# Fitting a minibinder to a DUF6924 domain

How does a small protein grip a surface where greasy side chains sit among acidic ones? Burying hydrophobic groups is favorable, but stripping water from a carboxylate or an exposed backbone is costly unless a new partner takes its place. This site on a DUF6924 domain-containing protein from Actinomycetes poses both problems.

The target's sequence: MISLAGGSNIRGRQLVERLEPRNGPRTKKDTPMNMLPATEAMLVLRTDFSDQDAWEAVRAAIGEPDEDGFLEDYDHLVEFLDDASYRDVSLEQILALIPDGYRHPILVVVDKTTITSVEMPVVLVDLNELNEEYGRTFRALPGELPLIEVNLSIGNMDFFEFADSADDDGVFRGFSD

The starting minibinder, 63 residues long: MSWSSNPALVRDDLPGESEDVEMPFYRIDGRLYRVRATITRESGAPYVKVRATVEEIEESELQ

A model of the two together, with the target as the first chain:
Amino acid sequence: MISLAGGSNIRGRQLVERLEPRNGPRTKKDTPMNMLPATEAMLVLRTDFSDQDAWEAVRAAIGEPDEDGFLEDYDHLVEFLDDASYRDVSLEQILALIPDGYRHPILVVVDKTTITSVEMPVVLVDLNELNEEYGRTFRALPGELPLIEVNLSIGNMDFFEFADSADDDGVFRGFSD
Amino acid sequence: MSWSSNPALVRDDLPGESEDVEMPFYRIDGRLYRVRATITRESGAPYVKVRATVEEIEESELQ
């Protein structure tokens, strides 16, 4: 297969499989996105790169230990993916990039809304393929992540229980007392 | 491999109101971890809280 429209030297000897290659215009970035890493940690995917200080604040908020001492080494159970090739990727693209080896019940996405909001509401994506609502999302404050993650991971609660408890603006801020 | 694949934690009912659990080992980003956890449920709460310690270990410690 030859798709070297710009790279071929003078080649008049055959009509290259003019048929097989699709020669669209070049884009500024032709590199395909890699699959997400196969990890047992909760993956946190960065999709907005407009404010590095805000990103670092989100990382700190997600990795901060519970003040009650719960999950004291939480950042060892979280993997941050800070790779600009994932800039502005859509939910559909994210779901297509989840590898077979990723078995965590959720994926966390840090997007433009997270970066530009004081409360840093992150996106949680339902990855349990047994759920009818696979790929459903809601937002949560970073401080709620340890509680959400644990209760999903041990099977005590289901994704919809948190998603249906989000406030009117779609952000889960805890359960009402 | 998530916590939900651990038979000690994946149940229709939780262990009592508080229980210490030593988890299977976790492999994250090529590194191996041991997690020890205390799982508690406050009366009336739909959720549990977990107090956990995470220790990086060597492959030889799997025995």

All structures and outcomes here are computed predictions, not laboratory measurements. Each candidate adds one or two mutations to the best design so far, called the reference, and is ranked against it.

## The binder's loops and strands

Which binds more strongly, a candidate with W3F and Y47E or the starting design? Neither; they are predicted to be equivalent. Both mutations lie in binder loops, and neither design can be placed reliably on the target, so there are no contacts to compare.

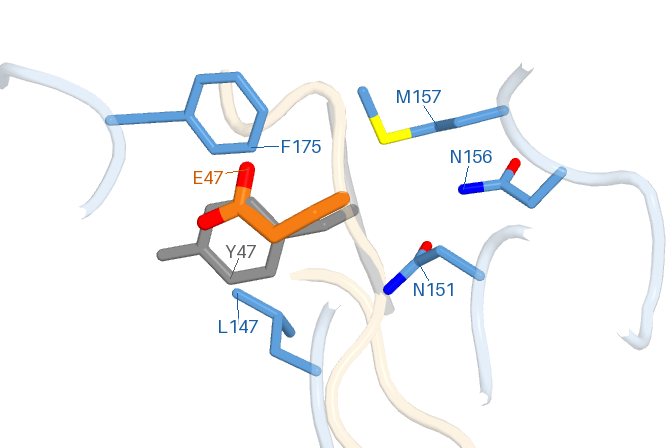
Y47E with target Leu147, Asn151, Asn156, Met157 and Phe175, showing the old side chain in gray, the new in orange and target residues in blue. In every panel, a dashed line is a polar contact in that particular model; the discussion ignores those that don't recur across predictions.

Does L14Q make a better, worse or equivalent binder? An equivalent one, by prediction. This loop position turns from hydrophobic to polar, and the glutamine finds no lasting partner on the target.

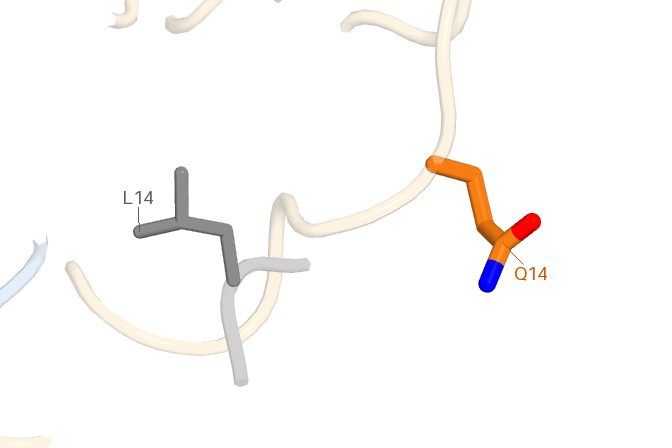
L14Q, with the old binder laid onto the new pose and no target residue close enough to draw.

Does Y33G compromise recognition of the target? No, predicted recognition is unaffected. The binder's second strand loses an aromatic ring and the glycine makes no steady contact, but the reference has no settled pose to disrupt.

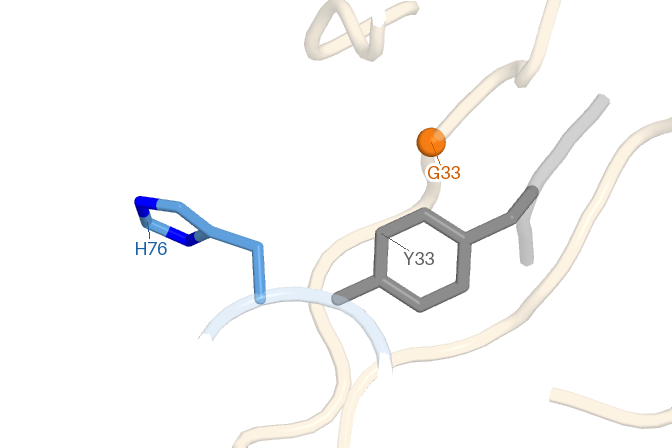
Y33G beside target His76.

Suppose M1D goes into the binder: what happens? Little change in binding is expected. With either methionine or an acid at the start of the chain, the binder's placement is uncertain.

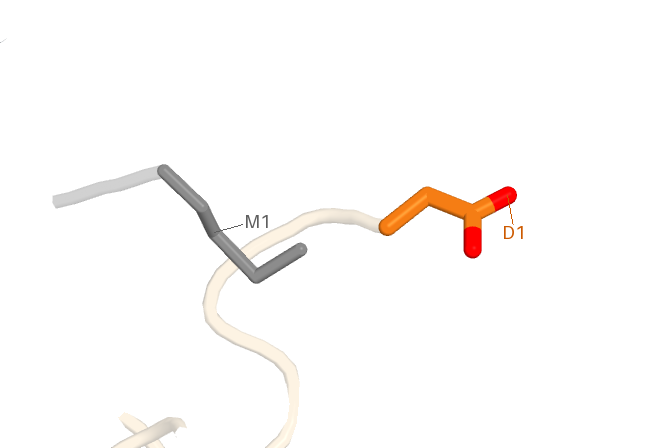
M1D, with the old binder overlaid on the new pose and no target residue in range.

Is the R51L candidate a better binder than the reference? No, they are modelled as on par. Trading a positive charge for a hydrophobic group on the third strand still gives no dependable pose. The starting design remains the reference.

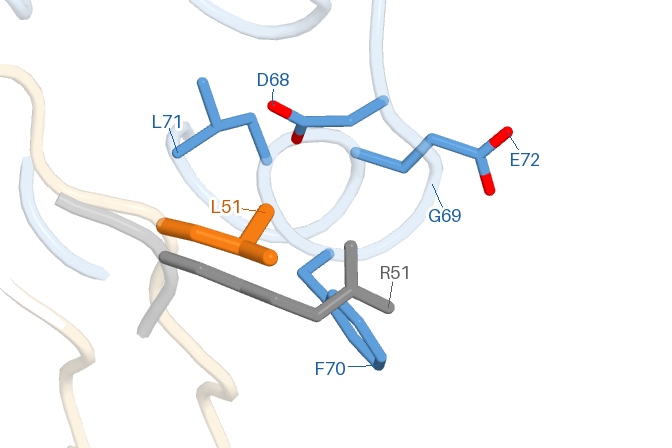
R51L alongside the target stretch from Asp68 to Glu72.

Which ranks higher, the reference or a candidate with Y26R and V50A? The candidate is predicted to bind more strongly, and it becomes the reference. A defined pose emerges. On the binder's first strand, Arg26 rests against target Glu40 and Leu77 and forms a salt bridge with Glu149. On its third, Ala50 meets target Val150. A positive charge plausibly suits these acids, and a smaller side chain may let the sheet sit closer, but neither mutation is tested alone.

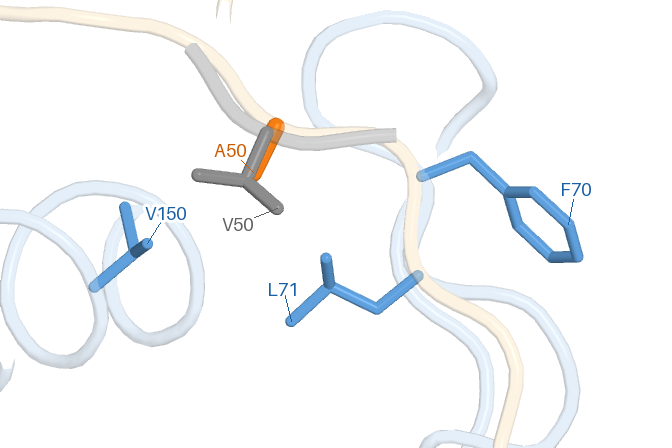
V50A among target Phe70, Leu71 and Val150.

## The first strand and the loop before it

Is F25V better, worse or equivalent? It is computed to be equivalent, and is not kept. Either side chain at this first-strand position only grazes target Glu40. As the pose shifts, binder Ile28 reaches target Leu77 while binder Val54 leaves target His76, perhaps an even trade.

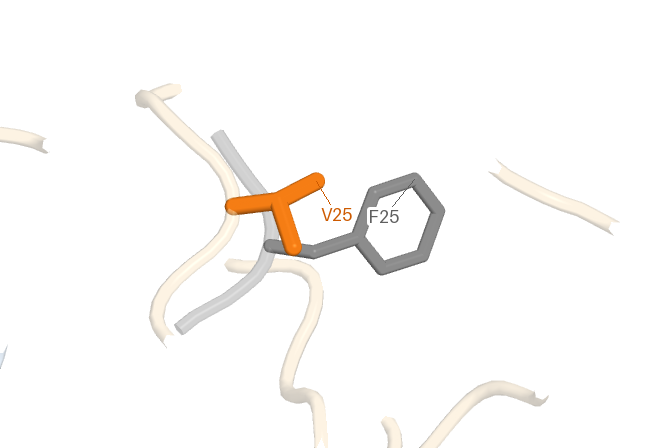
F25V, with no target residue near enough to draw.

Does D13L harm recognition? No, predicted recognition improves greatly, and this candidate becomes the reference. Neither loop residue touches the target steadily, yet the binder repositions. Its Trp3, Val10 and Phe25 gain contacts with target Ser153, Ile154 and His76, respectively. Binder Arg26 gives up its salt bridge and its packing against target Glu40 and Leu77. Removing a negative charge may ease the approach to an acidic target, though no direct contact at position 13 explains the gain.

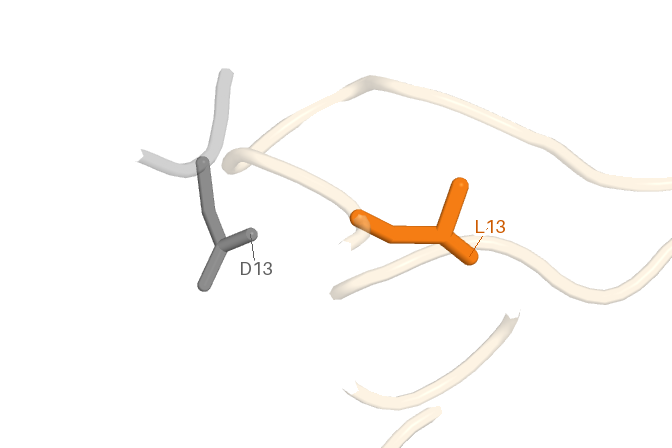
D13L, with the old binder superimposed on the new pose and no target residue close enough to show.

What happens if R27P is introduced? Predicted binding weakens, so arginine stays. Binder Arg27, on the first strand, hydrogen-bonds to the backbone of target His76 and Val78, lies against His76 and Glu79, and pairs with Glu79's charge. Proline merely brushes target Thr39, His76 and Glu79. Elsewhere, binder Phe25 gains target Ala41 and binder Val54 loses target His76. Proline has no charge or hydrogen-bond donor and fits strands poorly, which likely explains the decline.

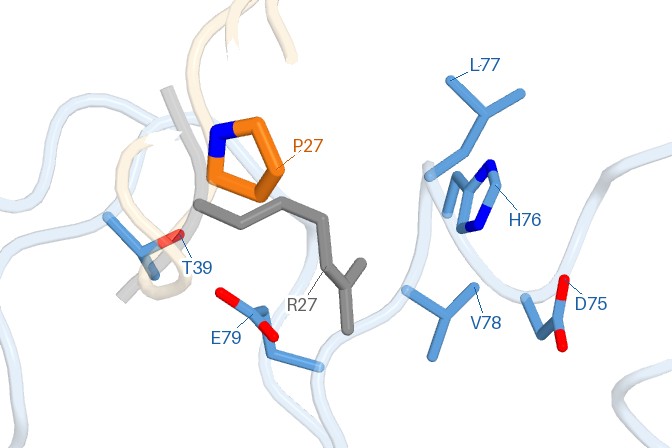
R27P with target Thr39 and the segment from Asp75 to Glu79.

## Around the target's helices and loops

Does a candidate with R11H and A52F beat the reference? No, it is predicted to be a poorer binder. In the binder's helix, Arg11 hydrogen-bonds to the backbone of target Gly155 and leans on Asn156, whereas histidine only skims Asn156. On the third strand, binder Ala52 pairs backbone to backbone with target Phe70 and Glu72 and touches Leu71. Phenylalanine instead meets target Tyr74, Leu77 and Val150, and in the shifted pose binder Phe25 leaves target His76 and Leu77. The bulky ring may pry the backbones apart, but this comparison cannot separate the two mutations.

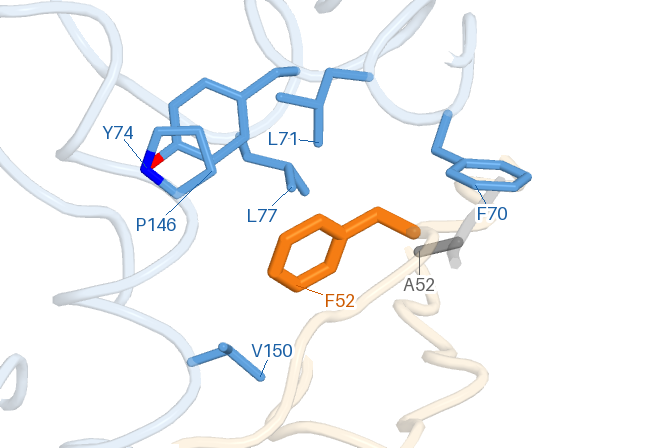
A52F amid target Phe70, Leu71, Tyr74, Leu77, Pro146 and Val150.

Between P46M and the reference, which holds the target more tightly? The reference, by a large predicted margin. Both loop residues make a backbone hydrogen bond to target Asn156 and touch Met157, so local contacts do not explain the gap. The pose moves, however: binder Arg26 regains its salt bridge with target Glu149, while binder Phe25 leaves target His76 and Leu77, and binder Arg27 loses its bond to His76. Proline's rigid ring may keep this loop in a shape that orients the whole sheet.

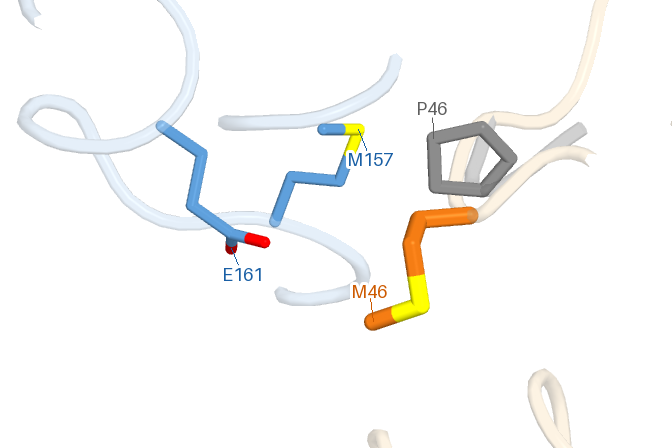
P46M near target Met157 and Glu161.

Do I28K and R41S together help, hurt or make no difference? The predictions rate them equivalent to the reference, which stays. In the loop after the first strand, lysine keeps isoleucine's packing on target Pro37 and Glu79 and its backbone hydrogen bond to Glu79, but loses Thr39. On the second strand, serine drops arginine's hydrogen bond to target Asn156. A new backbone pairing between binder Arg26 and target Glu40 may compensate.

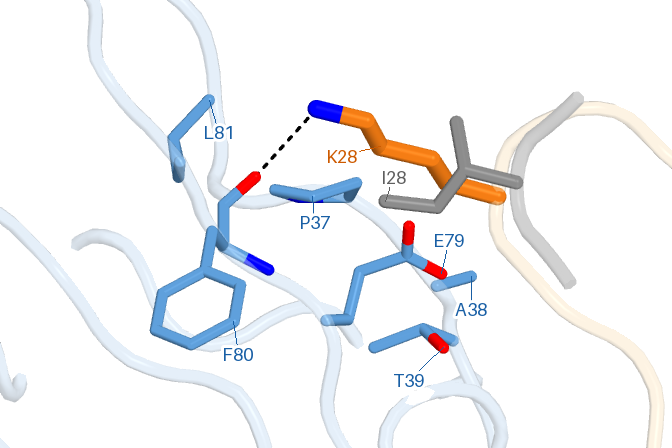
I28K with target Pro37 to Thr39 and Glu79 to Leu81.

Does R11H alone impair recognition? No, modelled recognition is about the same, and the reference is unchanged. The pose shifts and the helix position loses its contacts with target Gly155 and Asn156, apparently at little cost. That points to A52F, alone or in combination, as the problem in the earlier pair.

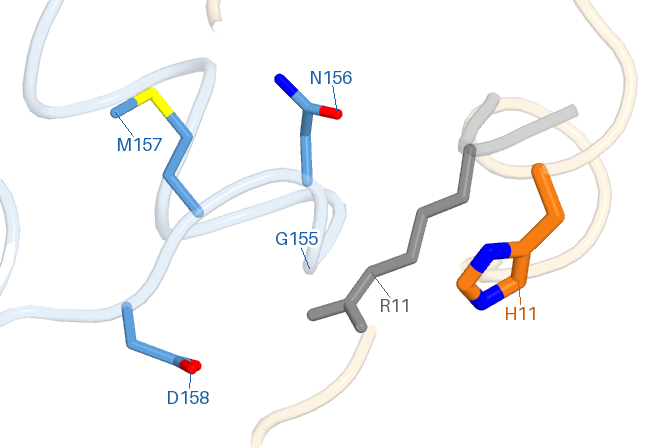
R11H beside target Gly155, Asn156, Met157 and Asp158.

Suppose the binder carries I39V: how does binding respond? It is predicted to improve, making this the new reference. On the second strand, isoleucine makes only glancing contact with target Val150 and Ile154, while valine, one carbon smaller, settles against Ile154. Binder Phe25 adds target Ala41, binder Pro46 adds target Phe175, and binder Arg26 pairs backbones with target Glu40. Less bulk seems to let the surfaces close together.

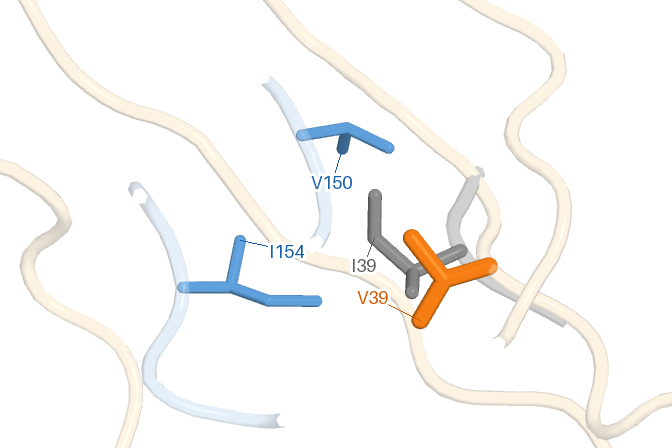
I39V facing target Val150 and Ile154.

Is the P46V version a better binder than this reference? No, its predicted binding is far poorer. Valine retains the loop's backbone bond to target Asn156 and its contacts with Met157 and Phe175. Yet the pose shifts, returning binder Arg26 to target Glu149 and taking binder Phe25 off target Glu40, Ala41 and His76. With methionine and valine faring alike, proline's backbone constraint probably matters more than its hydrophobicity.

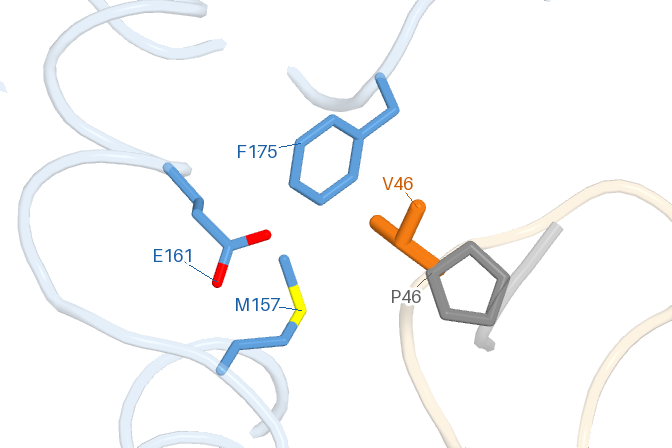
P46V with target Met157, Glu161 and Phe175.

Which binds more strongly, the reference or a candidate with M1V and Y33E? The reference is predicted to be far stronger. Neither residue at the binder's first position makes steady contact. On its second strand, Tyr33 lies against target His76, which glutamate scarcely reaches, and binder Arg27 also loses a bond to the backbone of target Asp75. An acid replacing a ring near acidic target residues is a plausible cause, though Y33E is not isolated. Y33G was tolerated, but in a design with no settled pose.

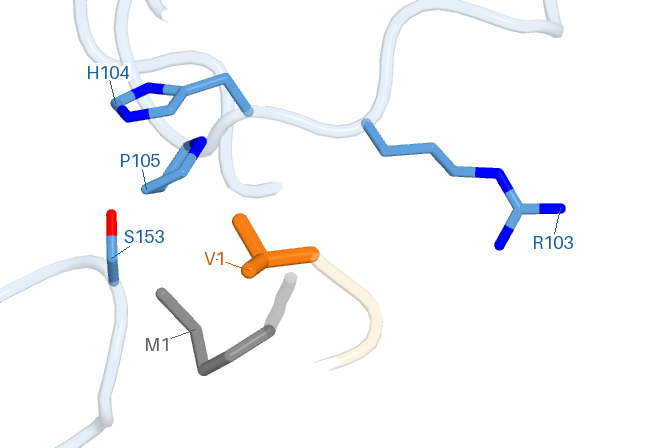
M1V, with the old binder laid onto the new pose, and target Arg103, His104, Pro105 and Ser153.

## The whole interface

The best design carries D13L, Y26R, I39V and V50A. It ranks far above the start and has a confidently predicted interface.

Its sequence: MSWSSNPALVRDLLPGESEDVEMPFRRIDGRLYRVRATVTRESGAPYVKARATVEEIEESELQ

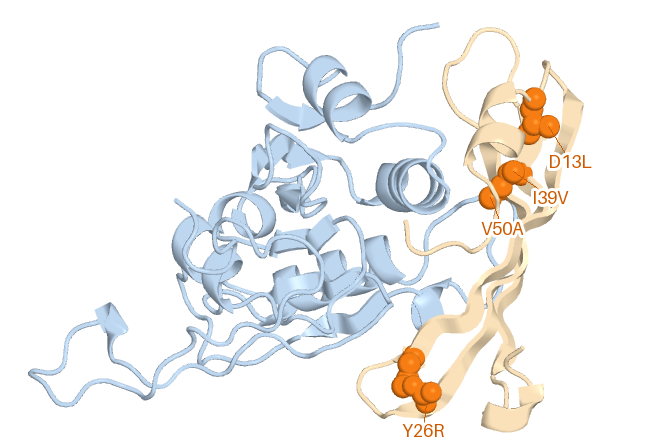
The final complex, with the target pale blue, the binder pale orange and side chains that differ from the start as orange spheres.

What does this target want? Around its Asp75 to Glu79 segment, the predictions favor arginine at binder position 27 to engage both backbone and charge, with binder Phe25, Tyr33, Val35 and Val54 covering target His76 and Leu77. They favor compact hydrophobic residues at binder positions 39 and 50, facing target Ile154 and Val150, and probably a small one at 52, where the backbones pair. Position 46, beside target Met157 and Phe175, does best with proline, and position 13 prefers leucine to aspartate despite making no steady contact.

Binder positions 11, 28 and 41 look more forgiving. The predictions argue against proline at 27 and against replacing binder Pro46, and, less certainly, against a bulky ring at 52 or an acid at 33.